Target: DUF1805 domain-containing protein, from Planctomycetota

Target sequence: MSLTKLGYSHRILETPYGPVLGCSYRWPTGQYCAIHTDQGILGCGLYDCEVATKFSMPVAIARGTPDKPLREPEDLLEAKVAEVSEAAMQAGVVPGMTGLEAIAKLLRFS

Starting binder: MKEAESQKDFEEAKRLFEEGERLVEERGIKDRAIVYHLFDLHQHILLIREIERDLKNSKDPEDAKLYRIMLKEAKEEALIMAKQALSKVKKQ

Computed backbone of the complex, before any changes:
């Protein structure tokens, strides 16, 4: 079940590696966006890779730039991964990858 | 009021999250289908806290109206997520 339509949206993103679930949540003073796969998450800076490591969750955090902030899930695909949880590293995600490259790794992880 | 009802949902969701976290630690659960749900609930709780903080600090009454609507719905959703996550944990 999703949050309200006032701030929350979700949609299927088609990638060369398969479909994924893109979501975003906005309120007047803040926002987040994320891409979910069955194997893990590519998210913005609201996520915490130390907590994700504690839960054995594959999580990669991408960072935007002042010229290209992360507001919608599509923005994550072009951004650069800055942090990874331990499980995401085991999937082959490393800092410096594009978000799309990280999604490819997550979709193949088992 | 309506906010009091959703606050009860949120308090219960947090209690269920803590129970699930304890069980995952005790049993060493690493099954991604289980831990994903619990992690999602954790992140959802953090989102609620972010909006609560922004509501508390808000000087704009139109923003405050929006925050209250978002919080009510998010708090109701947290309980749904918590029940789902805990059900999966307990089936291990």
């Amino acid at each position: 079940m999703s949050l309200t339509k006032l701030g929350y949206s979700h949609r299927i993103l088609e990638t060369p590696y398969g479909p994924v679930l893109g979501c975003s949540y906005r309120w007047p003073t803040g926002q987040y966006c994320a891409i979910h796969t069955d194997q893990g998450i590519l998210g913005c800076g609201l996520y915490d890779c130390e907590v994700a490591t504690k839960f054995s969750m594959p999580v990669a955090i991408a960072r935007g730039t002042p010229d290209k902030p992360l507001r919608e899930p599509e923005d994550l695909l072009e951004a650069k991964v800055a942090e990874v949880s331990e499980a995401a590293m085991q999937a082959g995600v490393v800092p410096g990858m594009t978000g799309l490259e990280a999604i490819a790794k997550l979709l193949r992880f088992s | 009021m309506k906010e009091a009802e959703s606050q009860k949902d949120f308090e219960e969701a947090k209690r269920l999250f803590e129970e699930g976290e304890r069980l995952v630690e005790e049993r060493g659960i690493k099954d991604r289908a289980i831990v994903y749900h619990l992690f999602d609930l954790h992140q959802h709780i953090l989102l609620i806290r972010e909006i609560e903080r922004d509501l508390k600090n808000s000087k704009d009454p139109e923003d405050a109206k929006l925050y209250r609507i978002m919080l009510k719905e998010a708090k109701e959703e947290a309980l749904i997520m918590a029940k789902q996550a805990l059900s999966k944990v307990k089936k291990q």

Every effect on binding given here comes from a computed score of the modelled interface, and the structures are models too; nothing was measured in an experiment.

## Trial 1: L47N + E73Y

This mutant made two replacements in the binder, L47N on helix 2 and E73Y on helix 3. Together they were predicted to be strongly damaging, so the starting design remained the incumbent. L47 had rested against the target's strand residues Y25, W27 and Y32; N47 kept Y25 and Y32 but lost W27. E73 had touched the target's T4, and Y73 found no lasting partner. A likely reason is that a polar amide suits this aromatic patch less well than leucine, though the pair was not separated.

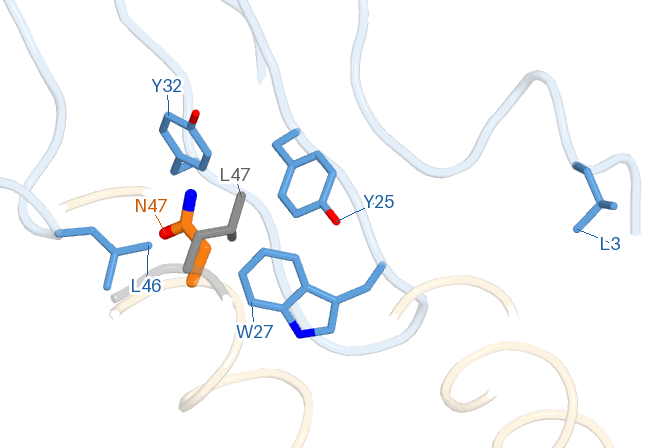
L47N in close-up, with the old side chain in gray, the new one in orange and the target's L3, Y25, W27, Y32 and L46 in blue. Each close-up shows one of several predicted models, with close polar atoms joined by dashes; the text follows the consensus of the predictions, so the two can differ.

## Trial 2: R32I

The single replacement R32I, on helix 2, was predicted to strengthen binding, and it was carried forward as the new incumbent. R32 had hydrogen-bonded to the target's Q39, through both its side chain and its backbone, and had lain against Q39, P58 and F109. I32 gave up those hydrogen bonds and F109, but kept Q39 and P58 and gained M57. The gain probably reflects a greasy side chain suiting M57 and P58 better than a charged one.

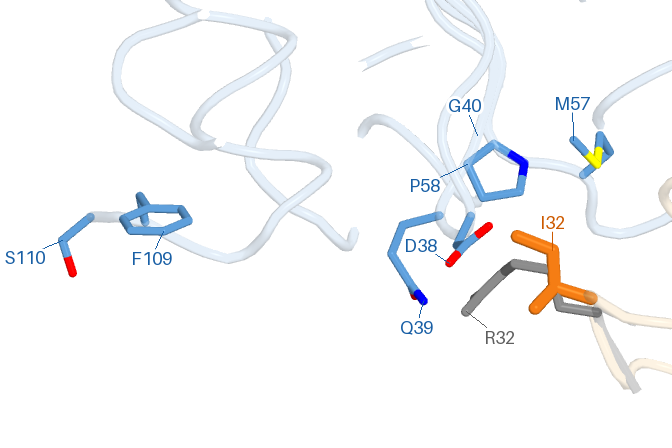
R32I beside the target's D38, Q39, G40, M57, P58, F109 and S110.

## Trial 3: I32K + Y36D + H44K

Three helix 2 replacements were combined here: I32K, Y36D and H44K. The mutant came out behind the incumbent in the prediction and was dropped. K32 lost Q39, M57 and P58 and had only a glancing contact with the target's D38. D36 lost the hydrogen bonds that Y36 had made to H36 and to the backbone of T37, along with most of its packing. K44 gained a hydrogen bond to the target's Y8. That gain apparently did not make up for swapping two large contact residues for charged ones.

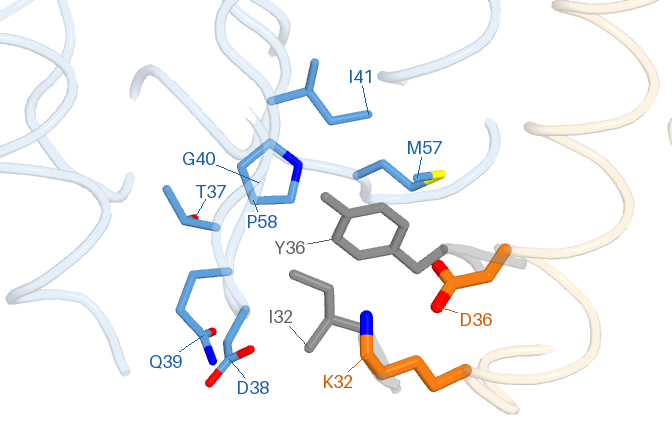
Y36D and I32K near the target's T37, D38, Q39, G40, I41, M57 and P58.

## Trial 4: K30Q + D54T

K30Q, in the loop before helix 2, was paired with D54T, near the far end of that helix. Predicted affinity fell sharply, and the incumbent stayed. Q30 still lay against the target's S56 but lost the hydrogen bond to it. D54 had hydrogen-bonded to the target's W27 and T29, while T54 only grazed both. Threonine is shorter and uncharged, which may explain the loss at position 54; how much each replacement contributed is unknown.

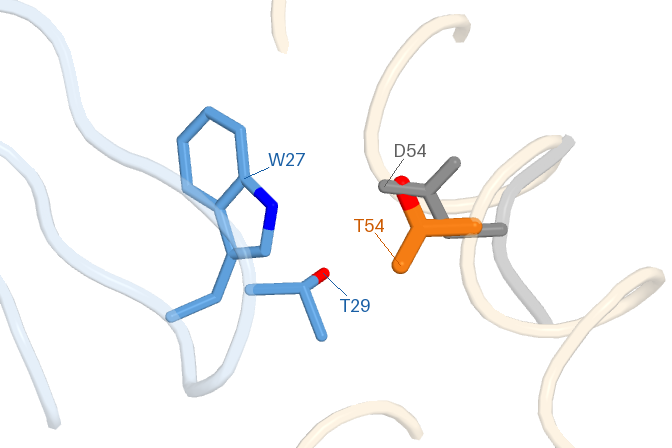
D54T beside the target's W27 and T29.

## Trial 5: E21P + K30R + Q43V

This mutant carried E21P on helix 1, K30R in the following loop and Q43V on helix 2. The set was predicted to be strongly damaging and was not kept. P21 still met the target's F55 but lost the salt bridge to K54, and R30 lost its predecessor's contacts with S56. V43 stayed against Y47, as Q43 had. Proline tends to disrupt helices, so E21P is a plausible culprit, but the three were never separated.

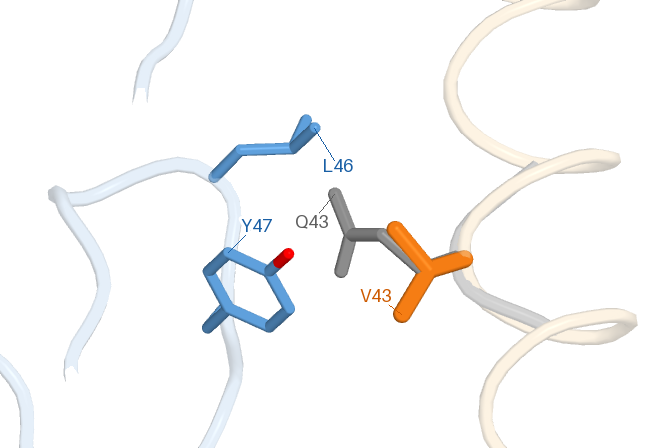
Q43V beside the target's L46 and Y47.

## Trial 6: I32H

I32H, tested alone, was predicted to weaken binding, and the incumbent kept its isoleucine. Of the three target residues that I32 had covered, H32 held only P58, losing Q39 and M57. Elsewhere, Y36 lost its hydrogen bond to the backbone of T37, and L66 lost L6. The result fits the idea that this spot, next to M57 and P58, favors a greasy side chain over a more polar one.

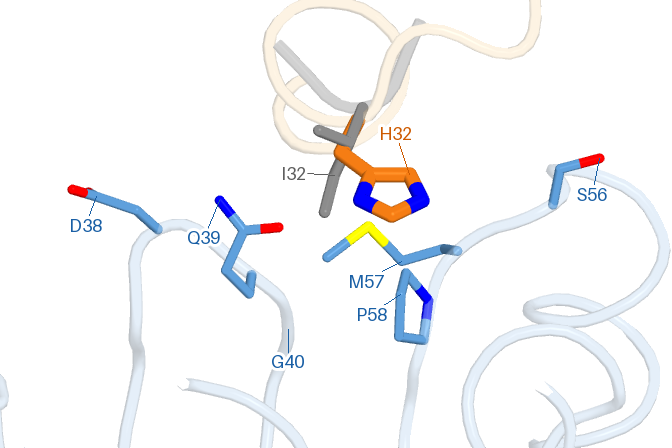
I32H near the target's D38, Q39, G40, S56, M57 and P58.

## Trial 7: V24R + F39I + L46F

V24R on helix 1 was joined by F39I and L46F on helix 2. Binding was predicted to be far weaker, so the mutant was discarded. In the incumbent, F39 filled a pocket formed by the target's I41, Y47, V51, A52, M57 and V59, while the binder's V24 and L46 made only slight contacts. The model could not place the mutant's new side chains reliably, so their contacts cannot explain the result. Isoleucine is smaller than phenylalanine and may have filled the pocket poorly.

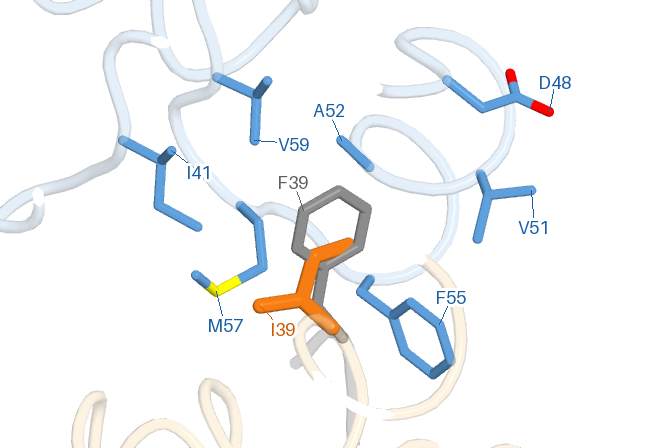
F39I among the target's I41, D48, V51, A52, F55, M57 and V59.

## Trial 8: I32V + Y36F

The two helix 2 replacements I32V and Y36F were predicted to be strongly damaging together, and the incumbent stood. V32 kept all of I32's contacts, with Q39, M57 and P58. F36 still lay against the target's H36, I41 and M57, but without a hydroxyl it lost the hydrogen bonds to H36 and to the backbone of T37. Those lost bonds are the clearest difference, though the slightly smaller V32 cannot be ruled out.

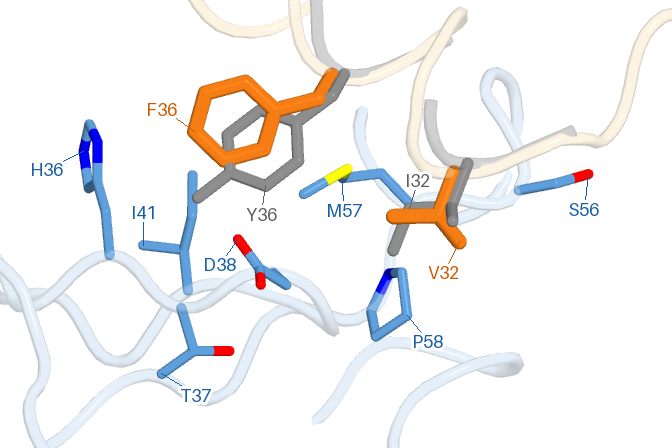
Y36F and I32V near the target's H36, T37, D38, I41, S56, M57 and P58.

## Trial 9: I32R + Y36F + D40M

I32R, Y36F and D40M, all on helix 2, made up this mutant. It fell far behind the incumbent in the prediction and went no further. R32 reached the target's M57, P58 and F109, and M40 settled against H36. F36, however, lost both hydrogen bonds and kept only a faint touch on M57. The new contacts did not offset the rest, perhaps because the tyrosine's polar and packing roles were both lost.

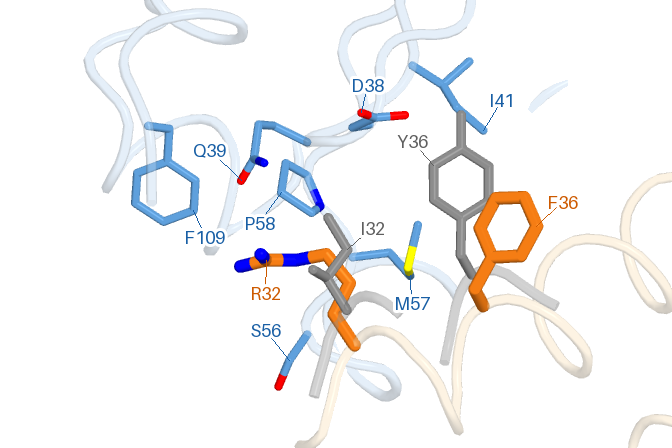
I32R and Y36F near the target's D38, Q39, I41, S56, M57, P58 and F109.

## Trial 10: D63S + E73Q + E77P

Helix 3 received three replacements: D63S, E73Q and E77P. Predicted affinity dropped steeply, leaving the incumbent in place. S63 lost D63's contact with the target's P28, and P77 lost a marginal one with S2. Q73 did better than E73, lying closely against K5 and L6. Contacts made by I32, Y36 and L47 on helix 2 also thinned. A proline within helix 3 may have disturbed the helix, but no single replacement can be blamed.

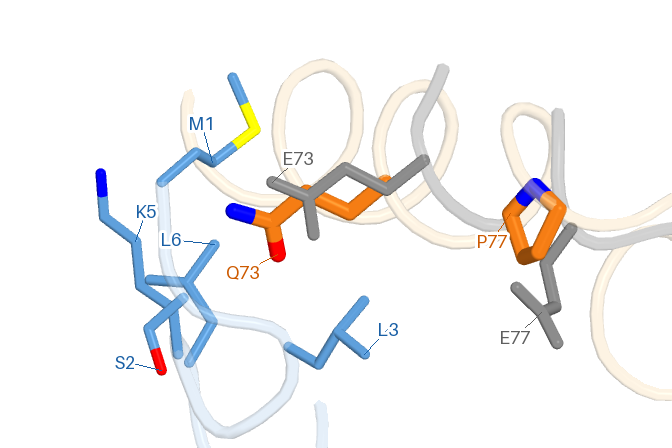
E73Q and E77P near the target's M1, S2, L3, K5 and L6.

## Trial 11: V24T + Y67R

V24T on helix 1 and Y67R on helix 3 were predicted to be strongly damaging as a pair, and neither was kept. T24 touched the target's F55 as lightly as V24 had. R67 preserved the hydrogen bond to T29 but lost the packing against W27 and P28. Losing the aromatic ring beside W27 and P28 is the likelier cause, since position 24 changed little.

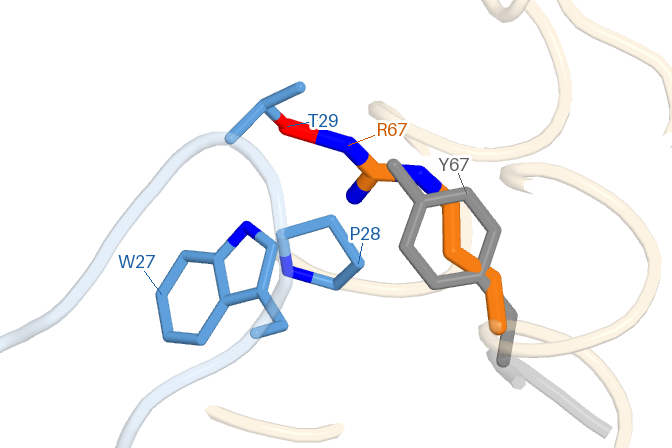
Y67R beside the target's W27, P28 and T29.

## Trial 12: F17V + F39W + D40N

This mutant combined F17V on helix 1 with F39W and D40N on helix 2. It was predicted to bind far less well than the incumbent, which was retained. V17 lost contact with the target's F55. W39 kept every contact of F39 and added F55, while N40 stayed marginal. The smaller side chain at 17 may have mattered, but the wider ring at 39 could also have fitted badly despite its contacts.

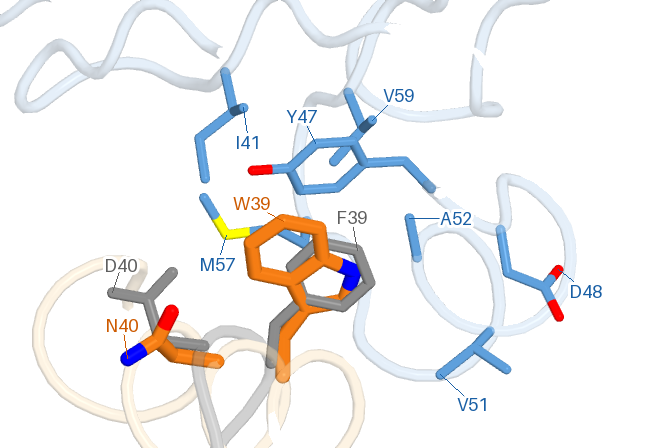
F39W and D40N near the target's I41, Y47, D48, V51, A52, M57 and V59.

## Trial 13: V35N + L46R

Two helix 2 replacements, V35N and L46R, came out ahead of the incumbent in the prediction and were carried forward together. V35 had made only light contacts; the side chain of N35 hydrogen-bonded to the backbone of the target's F55 and lay against F55 and M57. R46 formed a salt bridge with the target's D48 and a hydrogen bond to the backbone of the target's L46. Arginine's positive charge suits D48, but the two contributions were not separated.

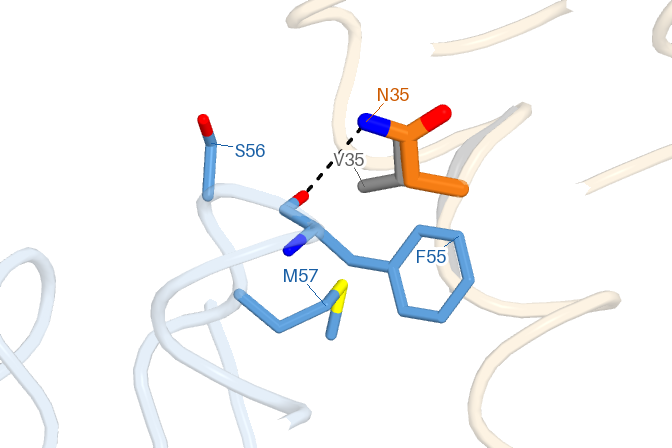
V35N beside the target's F55, S56 and M57.

## Trial 14: E21S + L55A + A74F

E21S on helix 1, L55A on helix 2 and A74F on helix 3 were predicted to be advantageous as a set, and the mutant became the incumbent. S21 stayed against the target's F55, as E21 had, and position 55 faced no target residue before or after. F74 gained contact with the target's Y25, where A74 had none. Nearby, D63 formed a salt bridge with K5. The added aromatic surface at 74 is a plausible source of the gain, though not an isolated one.

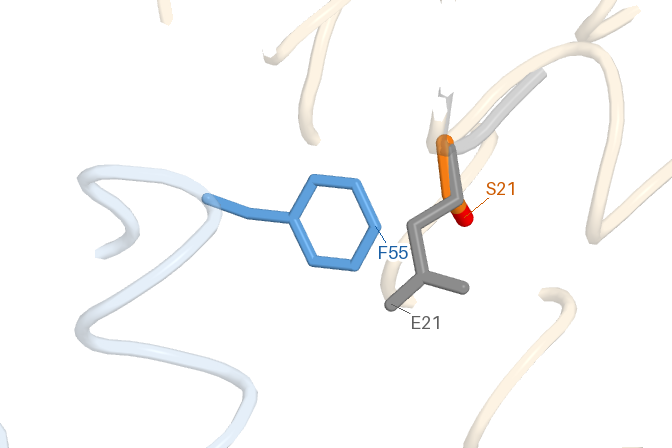
E21S beside the target's F55.

## Trial 15: N35V + Y36H + F39E

N35V, Y36H and F39E were introduced together on helix 2. The mutant was predicted to bind less well, so the incumbent was unchanged. V35 lost the hydrogen bond to the backbone of F55. H36 kept the hydrogen bond to the target's H36 and the same packing partners as Y36. E39 held only M57 and V59, losing I41, Y47, V51, A52 and F55. A charged side chain in that greasy pocket is the most obvious problem.

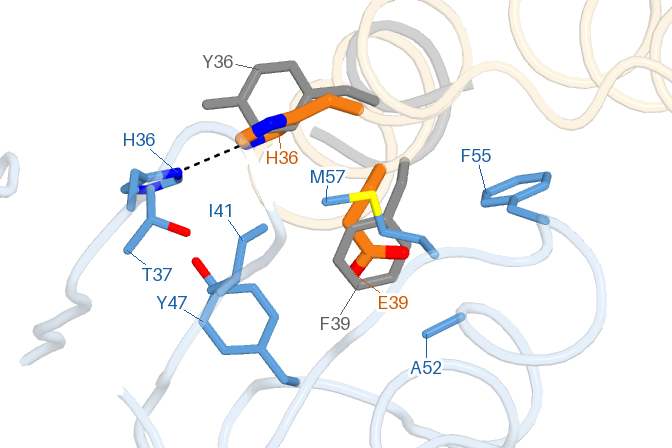
F39E and Y36H near the target's H36, T37, I41, Y47, A52, F55 and M57.

## Trial 16: F17L + K30I + L66K

F17L on helix 1, K30I in the loop and L66K on helix 3 were predicted to be strongly damaging in combination, and the incumbent remained. L17 still met the target's F55, and K30 had contributed little. L66 had covered M1, K5, L6 and P28; K66 held none of them. Placing a positive charge near the target's K5, in place of a greasy side chain, probably hurt, although the other replacements were not ruled out.

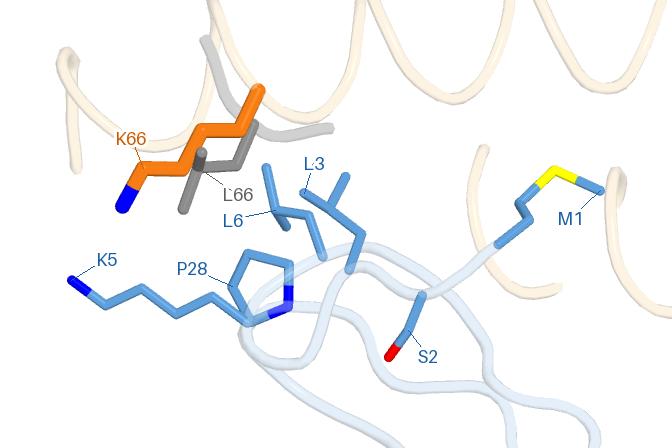
L66K near the target's M1, S2, L3, K5, L6 and P28.

## Trial 17: R53K

R53K, on helix 2, was predicted to be tolerated, with essentially no change, and the incumbent was kept. Neither side chain had a steady contact with the target, and both are positively charged, so a neutral result is unsurprising.

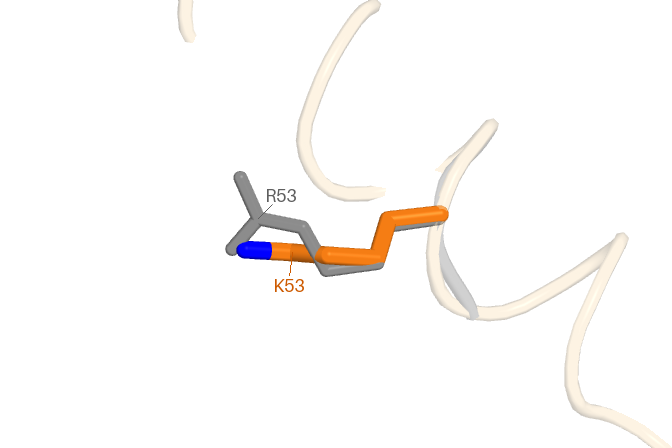
R53K, with no target residue close enough to be drawn.

## Trial 18: D60A

D60A, in the loop between helices 2 and 3, left predicted affinity about level with the incumbent, which was not replaced. D60 had only brushed the target's K5, and A60 lost even that. So slight a contact apparently counted for little.

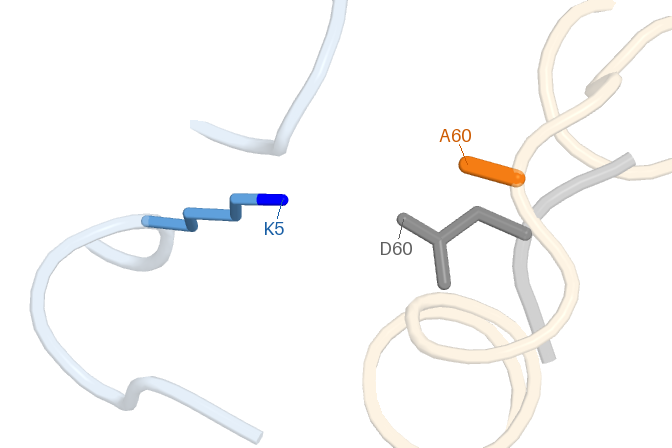
D60A beside the target's K5.

## Trial 19: A82G

A82G, on helix 3, was predicted to be neutral, and the incumbent was retained. Neither residue touched the target. L66 gained a contact with the target's L3, but with no clear effect.

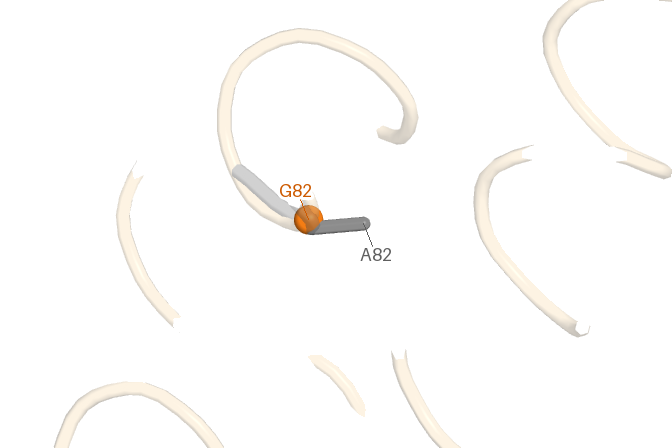
A82G, with no target residue close enough to be drawn.

## The best design

The overall best was the mutant from trial 14, which carried E21S, R32I, V35N, L46R, L55A and A74F. It was predicted to bind far better than the starting design, and the model was confident of its interface.

Final binder: MKEAESQKDFEEAKRLFEEGSRLVEERGIKDIAINYHLFDLHQHIRLIREIERDAKNSKDPEDAKLYRIMLKEFKEEALIMAKQALSKVKKQ

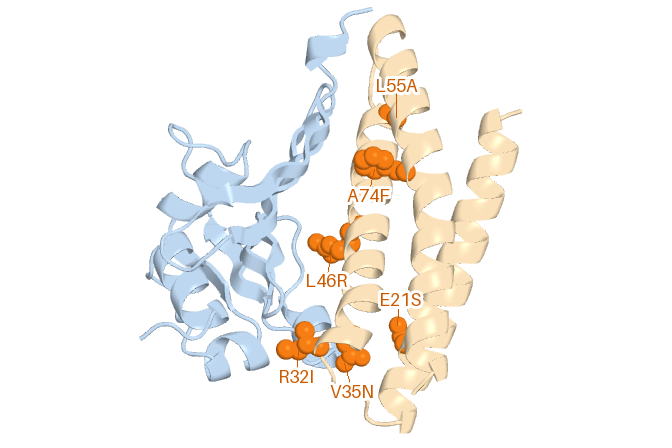
The whole final complex, with the target in pale blue, the binder in pale orange and the side chains that differ from the start as orange spheres.

## What this target wants from a binder

The predictions favor a greasy, partly aromatic core on helix 2, edged by well-placed polar groups. F39 fills the pocket around the target's I41, V51, A52 and V59; isoleucine, tryptophan and glutamate there all appeared in losing mutants, though always with other replacements. At 32, isoleucine beat arginine and histidine in single swaps, beside M57 and P58. Y36 seems best left as tyrosine, which pairs packing with a hydrogen bond to H36; every mutant that changed it lost, but none changed it alone.

Around that core, the predictions favor leucine at 47 and 66, tyrosine at 67 and phenylalanine at 17, all facing greasy or aromatic target residues. Aspartate at 54 supplies hydrogen bonds to W27 and T29. N35 and R46 improved the prediction together, the latter matching its charge to D48, and F74 arrived in another winning set. The evidence for each of these positions comes from combined replacements, so it is suggestive rather than settled.

What to avoid, on these predictions, is charge in the greasy pockets, a positive side chain at 66 near K5, and the loss of polar groups that hydrogen-bond to the target. Proline within a helix is also suspect. Positions 53, 60 and 82, with little or no target contact, tolerated the single replacements tried and offer little leverage over predicted binding.